The binder covers a surface made of the edge of a β-strand, the largely hydrophobic side of a neighboring helix, and a more polar patch with histidines and a tryptophan. This surface belongs to the target, 4a-hydroxytetrahydrobiopterin dehydratase from Paenibacillus.

Target sequence: MNKLSEEAVTERLEKAEGWSREDGKWISKKYRFSRFLDGVAFVQEVANMAEKELNHHPMIAIDYKLVTLRLTSWNAGGLTELDFTAAARFDAAFEMGTTAQAT

Starting binder, a 74-residue miniprotein: SNNRPGVTVTITAEEFRDGNTIEQIIRFQARENGRPDPDRDMEIVIRLSSDDPAELNRDFREASERILGHLRRL

Modelled complex:
């Protein structure tokens, strides 16, 4: 997977709601939950997708009810298409989880 | 030696106090034995803070058990 140009990163970030550039080579997003253990369950799902489907892992931080995911491609030395594909997949997982919690 | 071939899970924990507030930080790192790969190695950090130690310890234990169990199954 090849490192994206700065223009390509800017373009993809415009379509990645809530994701922002961090430290030049990272993108990050914060997900807020009404209950702590819902955030933990989201992290379990993210880890499962990262391992079994994407073969690409974010850095994951849980600050009580706030989950932060951070993405980069270490082997490419920056951001790649896979980082943005992962971001979209994690967003979809969040939306499905919060829809289930509404009941 | 490892009883769970393929993956090693390392756990570190720290506790800090700031007045009445207690902060606990735990890091879970899962690495495949053999070839380390920073894009495949997994790190999960949990940071909790509260002025109620019983609530803090309960949440911390529950989250740790769920995360550790999950990492060992991946």

The binder's third strand pairs with the target's backbone from Ile60 to Tyr64. Its helix lies across target Phe36, Leu37, Val40 and Gln44, and a loop reaches target His57, Trp74 and Asn75. All structures and outcomes here are computational predictions, not measurements.

## Step 1: Arg66

The first mutation puts asparagine in place of Arg66, a binder helix residue resting on target Leu37 and Val40. Predicted affinity falls, and the starting design remains the running best. Asparagine makes a backbone hydrogen bond to target Gln44 but leaves both hydrophobic residues, probably because it is too short and polar to cover them.

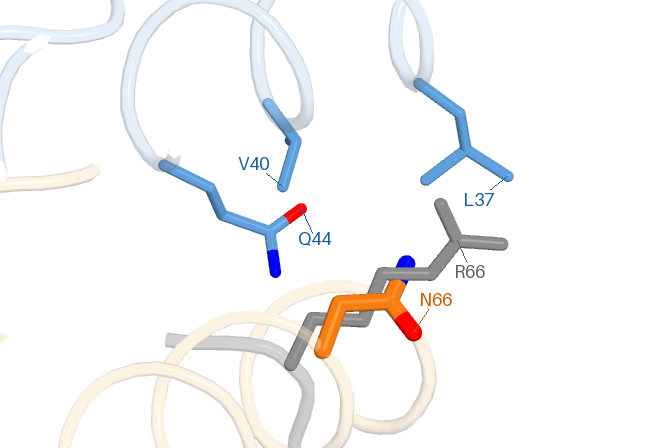
Asparagine (orange) in place of Arg66 (gray), with target Leu37, Val40 and Gln44 in blue. These views use one predicted model apiece and draw its polar contacts as dashes; a bond that most other predictions lack is treated as absent in the text.

## Step 2: Glu62

One helical turn earlier, alanine goes in place of Glu62, which leans on target Leu37. This is predicted to improve binding and becomes the running best. Alanine only grazes Leu37, so added contact is not the explanation. The benefit may come from removing a charge beside a hydrophobic surface.

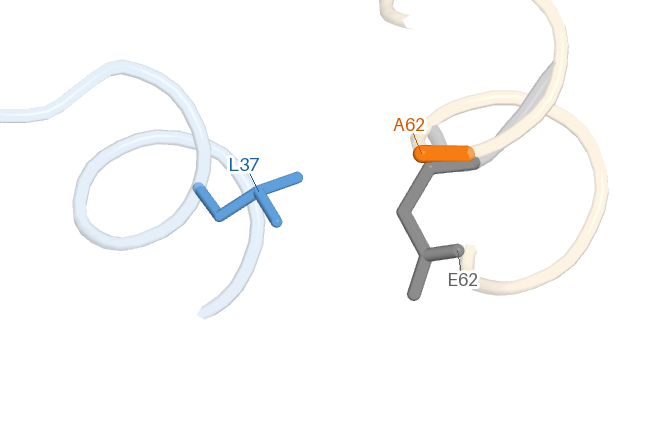
Alanine in place of Glu62, beside target Leu37.

## Step 3: Ile44

Valine is tried in place of Ile44, a strand residue nestled against target Val43 and Ile60. It comes out behind in the prediction and is dropped. Valine reaches the same partners but, being one carbon smaller, probably fills the space less well. Binder Asp39 also loses its backbone hydrogen bond to target His57.

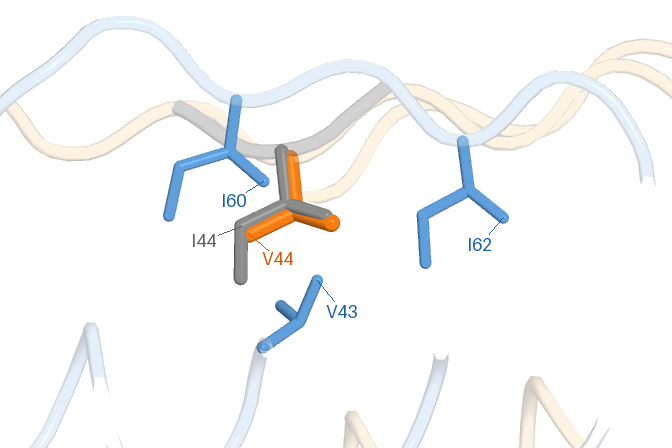
Valine in place of Ile44, with target Val43, Ile60 and Ile62.

## Step 4: Arg47

Next comes lysine in place of Arg47, whose backbone pairs with target Ile62 and Tyr64 while its side chain forms a salt bridge with target Asp63. The mutation is predicted to impair binding, so arginine stays. Lysine preserves the backbone pairing but loses Asp63, suggesting that positive charge cannot substitute for arginine's reach and broad guanidinium group.

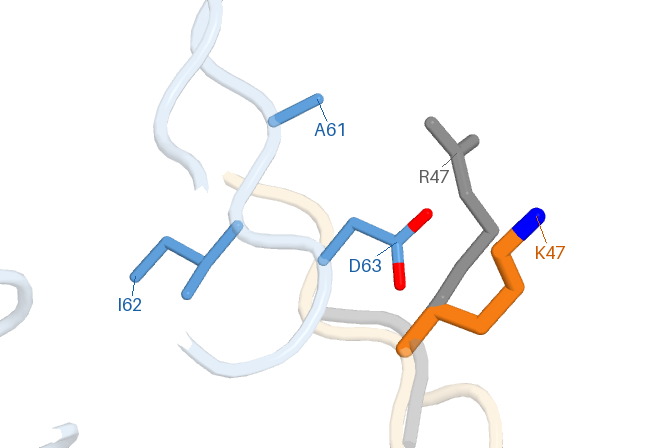
Lysine in place of Arg47, with target Ala61, Ile62 and Asp63.

## Step 5: Asp41 and Ala62

This step combines glutamate in place of Asp41 with isoleucine in place of Ala62. The old residues only brush target His57 and Leu37, respectively. Predicted affinity falls, and neither is kept. Glutamate remains marginal, while isoleucine now presses against Leu37. The contacts do not explain the setback, and either mutation could be responsible.

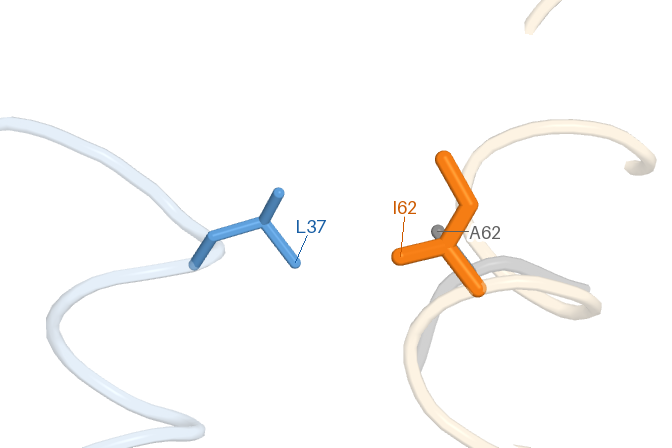
Isoleucine in place of Ala62, beside target Leu37.

## Step 6: Ser1 and Arg4

The binder's N-terminus receives tryptophan in place of Ser1, which has no lasting target contact, and lysine in place of Arg4, which forms a salt bridge with target Glu51. The pair comes out behind in the prediction and is discarded. Lysine retains the bridge, and tryptophan settles on target Glu51 and His57. However, binder Asp39 loses its backbone hydrogen bond to His57, so the bulky ring may disturb the loop.

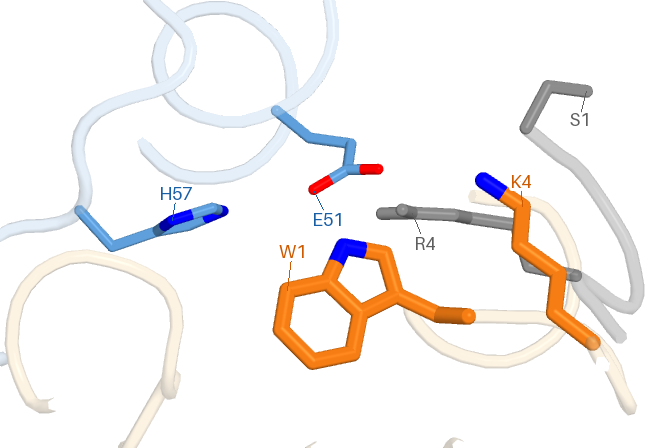
Tryptophan in place of Ser1 and lysine in place of Arg4, near target Glu51 and His57, with the old binder overlaid on the new pose.

## Step 7: Arg47

Glutamine now goes in place of Arg47, the salt-bridge partner of target Asp63. Predicted affinity drops, leaving the running best unchanged. As with lysine, the backbone pairing survives and the Asp63 contact disappears, strengthening the inference that this side-chain interaction matters.

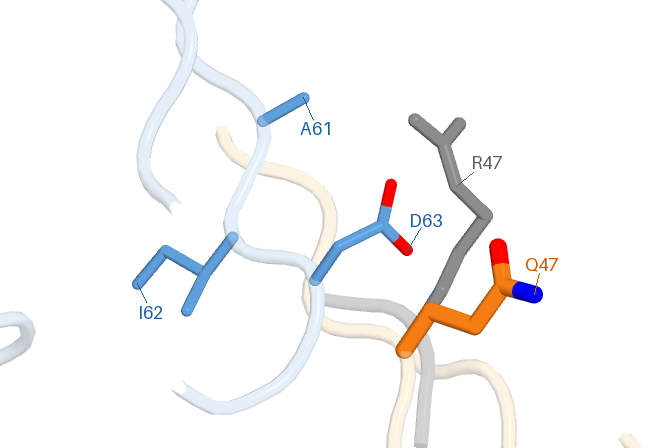
Glutamine in place of Arg47, with target Ala61, Ile62 and Asp63.

## Step 8: Pro38

The binder's loop takes valine in place of Pro38, which sits against target Trp74. The change is predicted to impair binding and is set aside. Valine still meets Trp74, though binder Leu74 slips off target Ala47. Proline's ring restricts the backbone and may help hold the loop in shape.

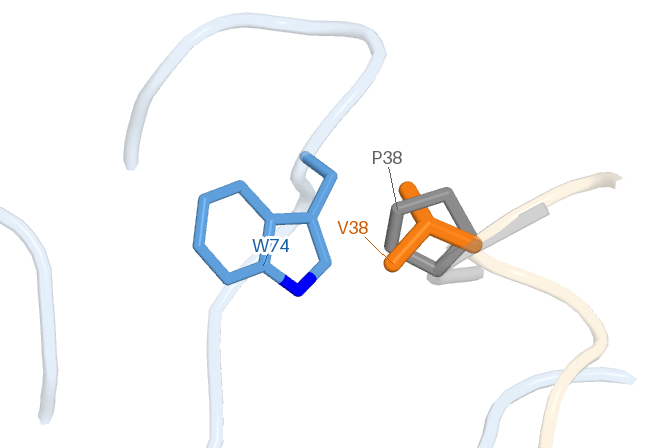
Valine in place of Pro38, beside target Trp74.

## Step 9: Val45

Threonine is tried in place of Val45, whose backbone hydrogen-bonds with target Ile60 and Ile62. In the prediction it comes out behind, so valine stays. Those bonds persist, and the contacts offer no explanation. Since the side chains are similar in shape, threonine's hydroxyl may be unwelcome here.

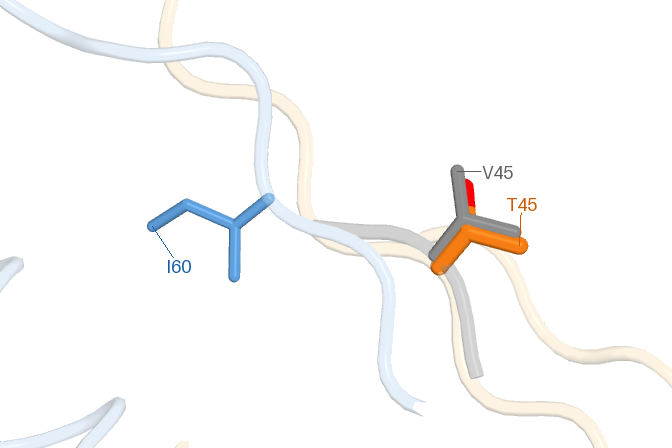
Threonine in place of Val45, beside target Ile60.

## Step 10: His70

Alanine goes in place of His70, a helix residue that lies against target Gln44 and hydrogen-bonds to its backbone. Predicted affinity is about the same, and the running best stands. Alanine touches Gln44 without the hydrogen bond, and binder Arg66 now touches it too, while binder Leu74 loses target Ala47 and Asn48. The histidine's bond appears dispensable.

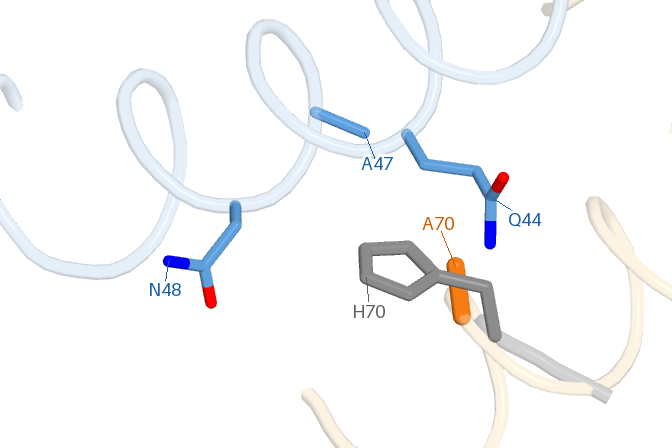
Alanine in place of His70, with target Gln44, Ala47 and Asn48.

## Step 11: Asp39 and Glu43

This step pairs glutamine in place of Asp39 with asparagine in place of Glu43. Asp39 hydrogen-bonds to target His57, Trp74 and Asn75, while Glu43 rests on target Met59 and pairs with the backbone of Ile60. Predicted affinity rises sharply, and both mutations join Ala62 in the running best.

Glutamine gives up Asn75, keeps His57 and Trp74, lies against target His56 and Ser73, and hydrogen-bonds to His56 and the backbone of target Thr72. Asparagine retains glutamate's contacts. Elsewhere, binder Phe28 meets target Glu51 and binder Arg40 meets target His57, while binder Ile46 eases away from target Ile62. The gain may reflect a better-seated loop or the removal of negative charge, but neither mutation can be credited alone.

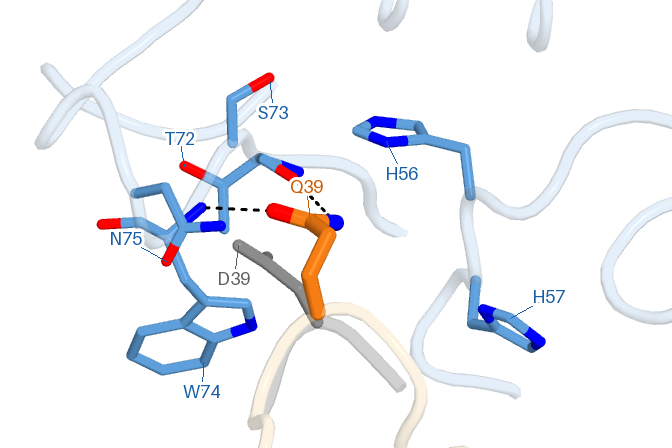
Glutamine in place of Asp39, with target His56, His57, Thr72, Ser73, Trp74 and Asn75.

## Step 12: Ile67

The helix receives valine in place of Ile67, which contacts target Val40. Predicted binding holds level, and isoleucine is retained. Valine only skims target Val40 and Ile62, so close packing at this position seems to contribute little.

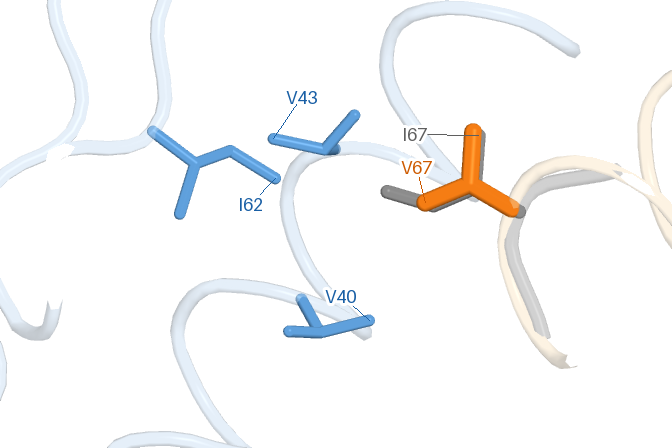
Valine in place of Ile67, with target Val40, Val43 and Ile62.

## Step 13: Arg4 and Asn43

Histidine goes in place of Arg4, which now only grazes target Asn55, and leucine in place of Asn43, which contacts target Met59 and Ile60. The prediction shows little change, and neither is adopted. Histidine finds no stable partner, while leucine keeps the Met59 contact and the backbone pairing. Binder position 43 apparently accepts both polar and nonpolar uncharged side chains.

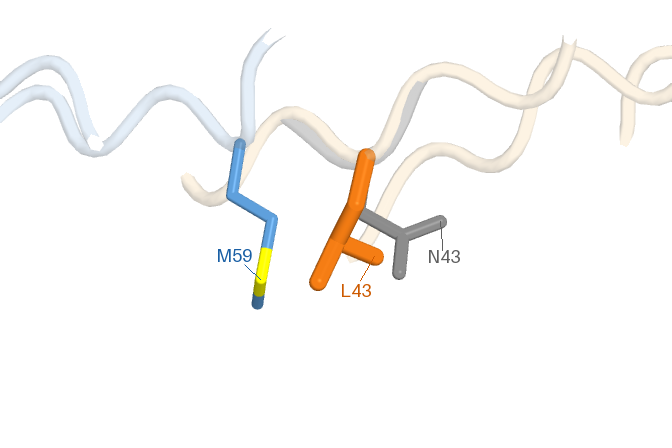
Leucine in place of Asn43, beside target Met59.

## Step 14: Gln39 and Val45

Here aspartate goes in place of Gln39, which engages target His56, His57 and Thr72 through Trp74, and threonine in place of Val45, the backbone partner of target Ile60 and Ile62. Together they are predicted to impair binding and are dropped. Aspartate trades His56, Thr72 and Ser73 for target Asn75, binder Phe28 and Arg40 lose their hold on target Glu51, and threonine keeps the strand paired. Threonine was already unfavorable alone, so aspartate's share is uncertain.

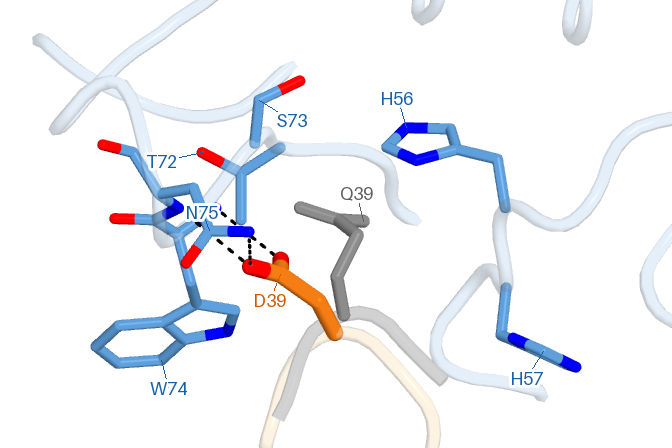
Aspartate in place of Gln39, with target His56, His57 and Thr72 through Asn75.

## Step 15: Gln39 and His70

Threonine in place of Gln39 accompanies leucine in place of His70. The glutamine reaches the patch around target His56 and Trp74, and the histidine bonds to target Gln44. Predicted affinity hardly moves, so the running best stands. Threonine keeps only the backbone hydrogen bond to target His57, and leucine rests on Gln44. Glutamine's side-chain contacts thus seem less essential than they look, and shedding negative charge may have mattered more in step 11.

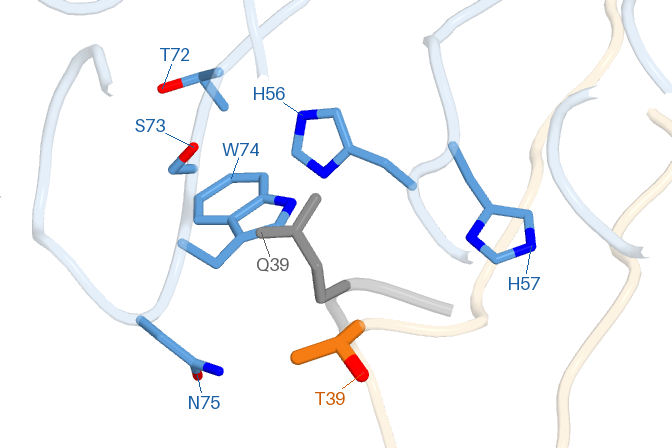
Threonine in place of Gln39, with target His56, His57 and Thr72 through Asn75.

## Step 16: His70

Leucine in place of His70, the partner of target Gln44, is now tried alone. It finishes about even in the prediction and is not kept. Leucine touches target Gln44 and Asn48 without a hydrogen bond, and binder Arg40 loses its salt bridge to target Glu51. This makes it less likely that leucine masked a cost of threonine in step 15.

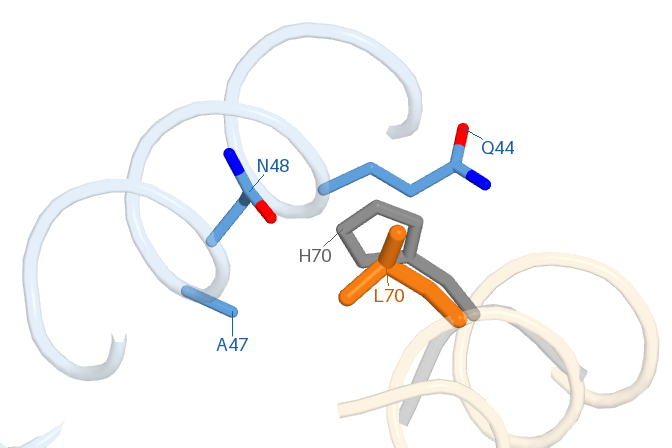
Leucine in place of His70, with target Gln44, Ala47 and Asn48.

## Step 17: Ile46 and Leu74

Proline goes in place of Ile46, which lightly touches target Ile62, and methionine in place of Leu74, which covers target Ala47, Asn48, Glu51 and Lys52. Predicted affinity falls steeply, and both are discarded. The new residues keep those contacts, but binder Gln39 loses its hydrogen bond to target His56, and binder Asp59 leaves target Phe36. Proline lacks a backbone NH and tends to distort strands, making it the likelier cause, though it is not tested alone.

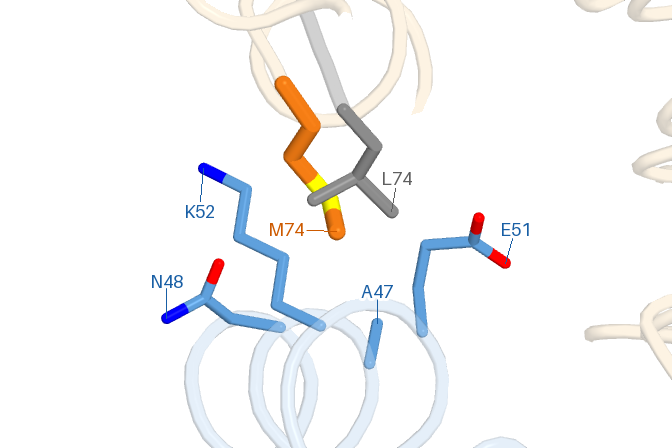
Methionine in place of Leu74, with target Ala47, Asn48, Glu51 and Lys52.

## Step 18: Arg66 and His70

The helix takes leucine in place of Arg66, which lies over target Leu37 and Val40, and alanine in place of His70, which bonds to target Gln44. Predicted binding is essentially unchanged, and the running best stays. Leucine keeps Val40 and makes a backbone hydrogen bond to Gln44, which alanine also touches. Compared with asparagine in step 1, this suggests that position 66 needs nonpolar bulk more than charge.

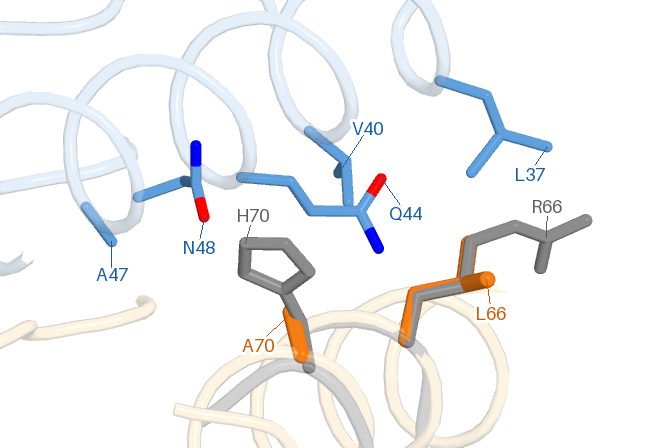
Leucine in place of Arg66 and alanine in place of His70, with target Leu37, Val40, Gln44, Ala47 and Asn48.

## Step 19: Ile46

Leucine is tried in place of Ile46, a strand residue just within reach of target Ile62. The two designs are roughly tied in the prediction, so isoleucine remains. Leucine makes fuller contact with Ile62, but that extra packing seems to add little.

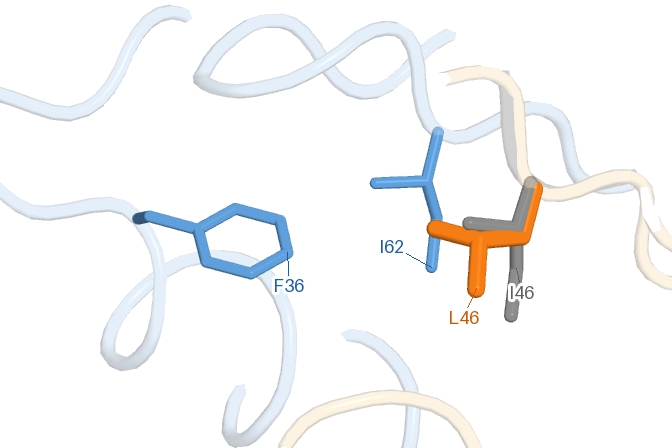
Leucine in place of Ile46, with target Phe36 and Ile62.

## What the predictions favor

The best design overall comes from step 11, with glutamine in place of Asp39, asparagine in place of Glu43 and alanine in place of Glu62. It comes out far ahead of the start in the prediction, and its interface is modelled with confidence.

Final sequence: SNNRPGVTVTITAEEFRDGNTIEQIIRFQARENGRPDPQRDMNIVIRLSSDDPAELNRDFRAASERILGHLRRL

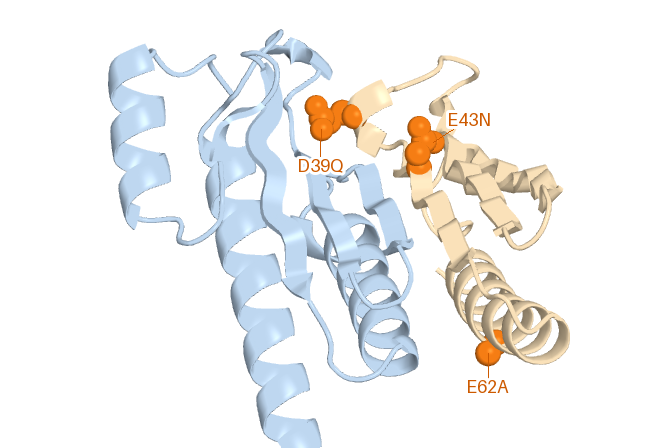
The final complex, with the target in pale blue, the binder in pale orange and side chains that differ from the start as orange spheres.

The predictions favor an unbroken binder strand paired with target Ile60 through Tyr64. Along it, they prefer isoleucine at binder position 44 against target Val43 and Ile60, valine at 45, and arginine at 47 to reach target Asp63. Binder Met42 and Leu48 add packing but are untested.

In the binder's loop, proline is favored at 38, against target Trp74. Uncharged residues at binder positions 39 and 43 together do better than the original acidic pair, with latitude in their identity. On the binder's helix, the predictions favor alanine at 62 and enough nonpolar length at 66 to cover target Val40, while 67 and 70 tolerate the replacements tried.

The changes to avoid, by these predictions, are shrinking Ile44, making position 45 polar, losing the Arg47 salt bridge, placing a short polar residue at 66 and, probably, putting proline in the pairing strand.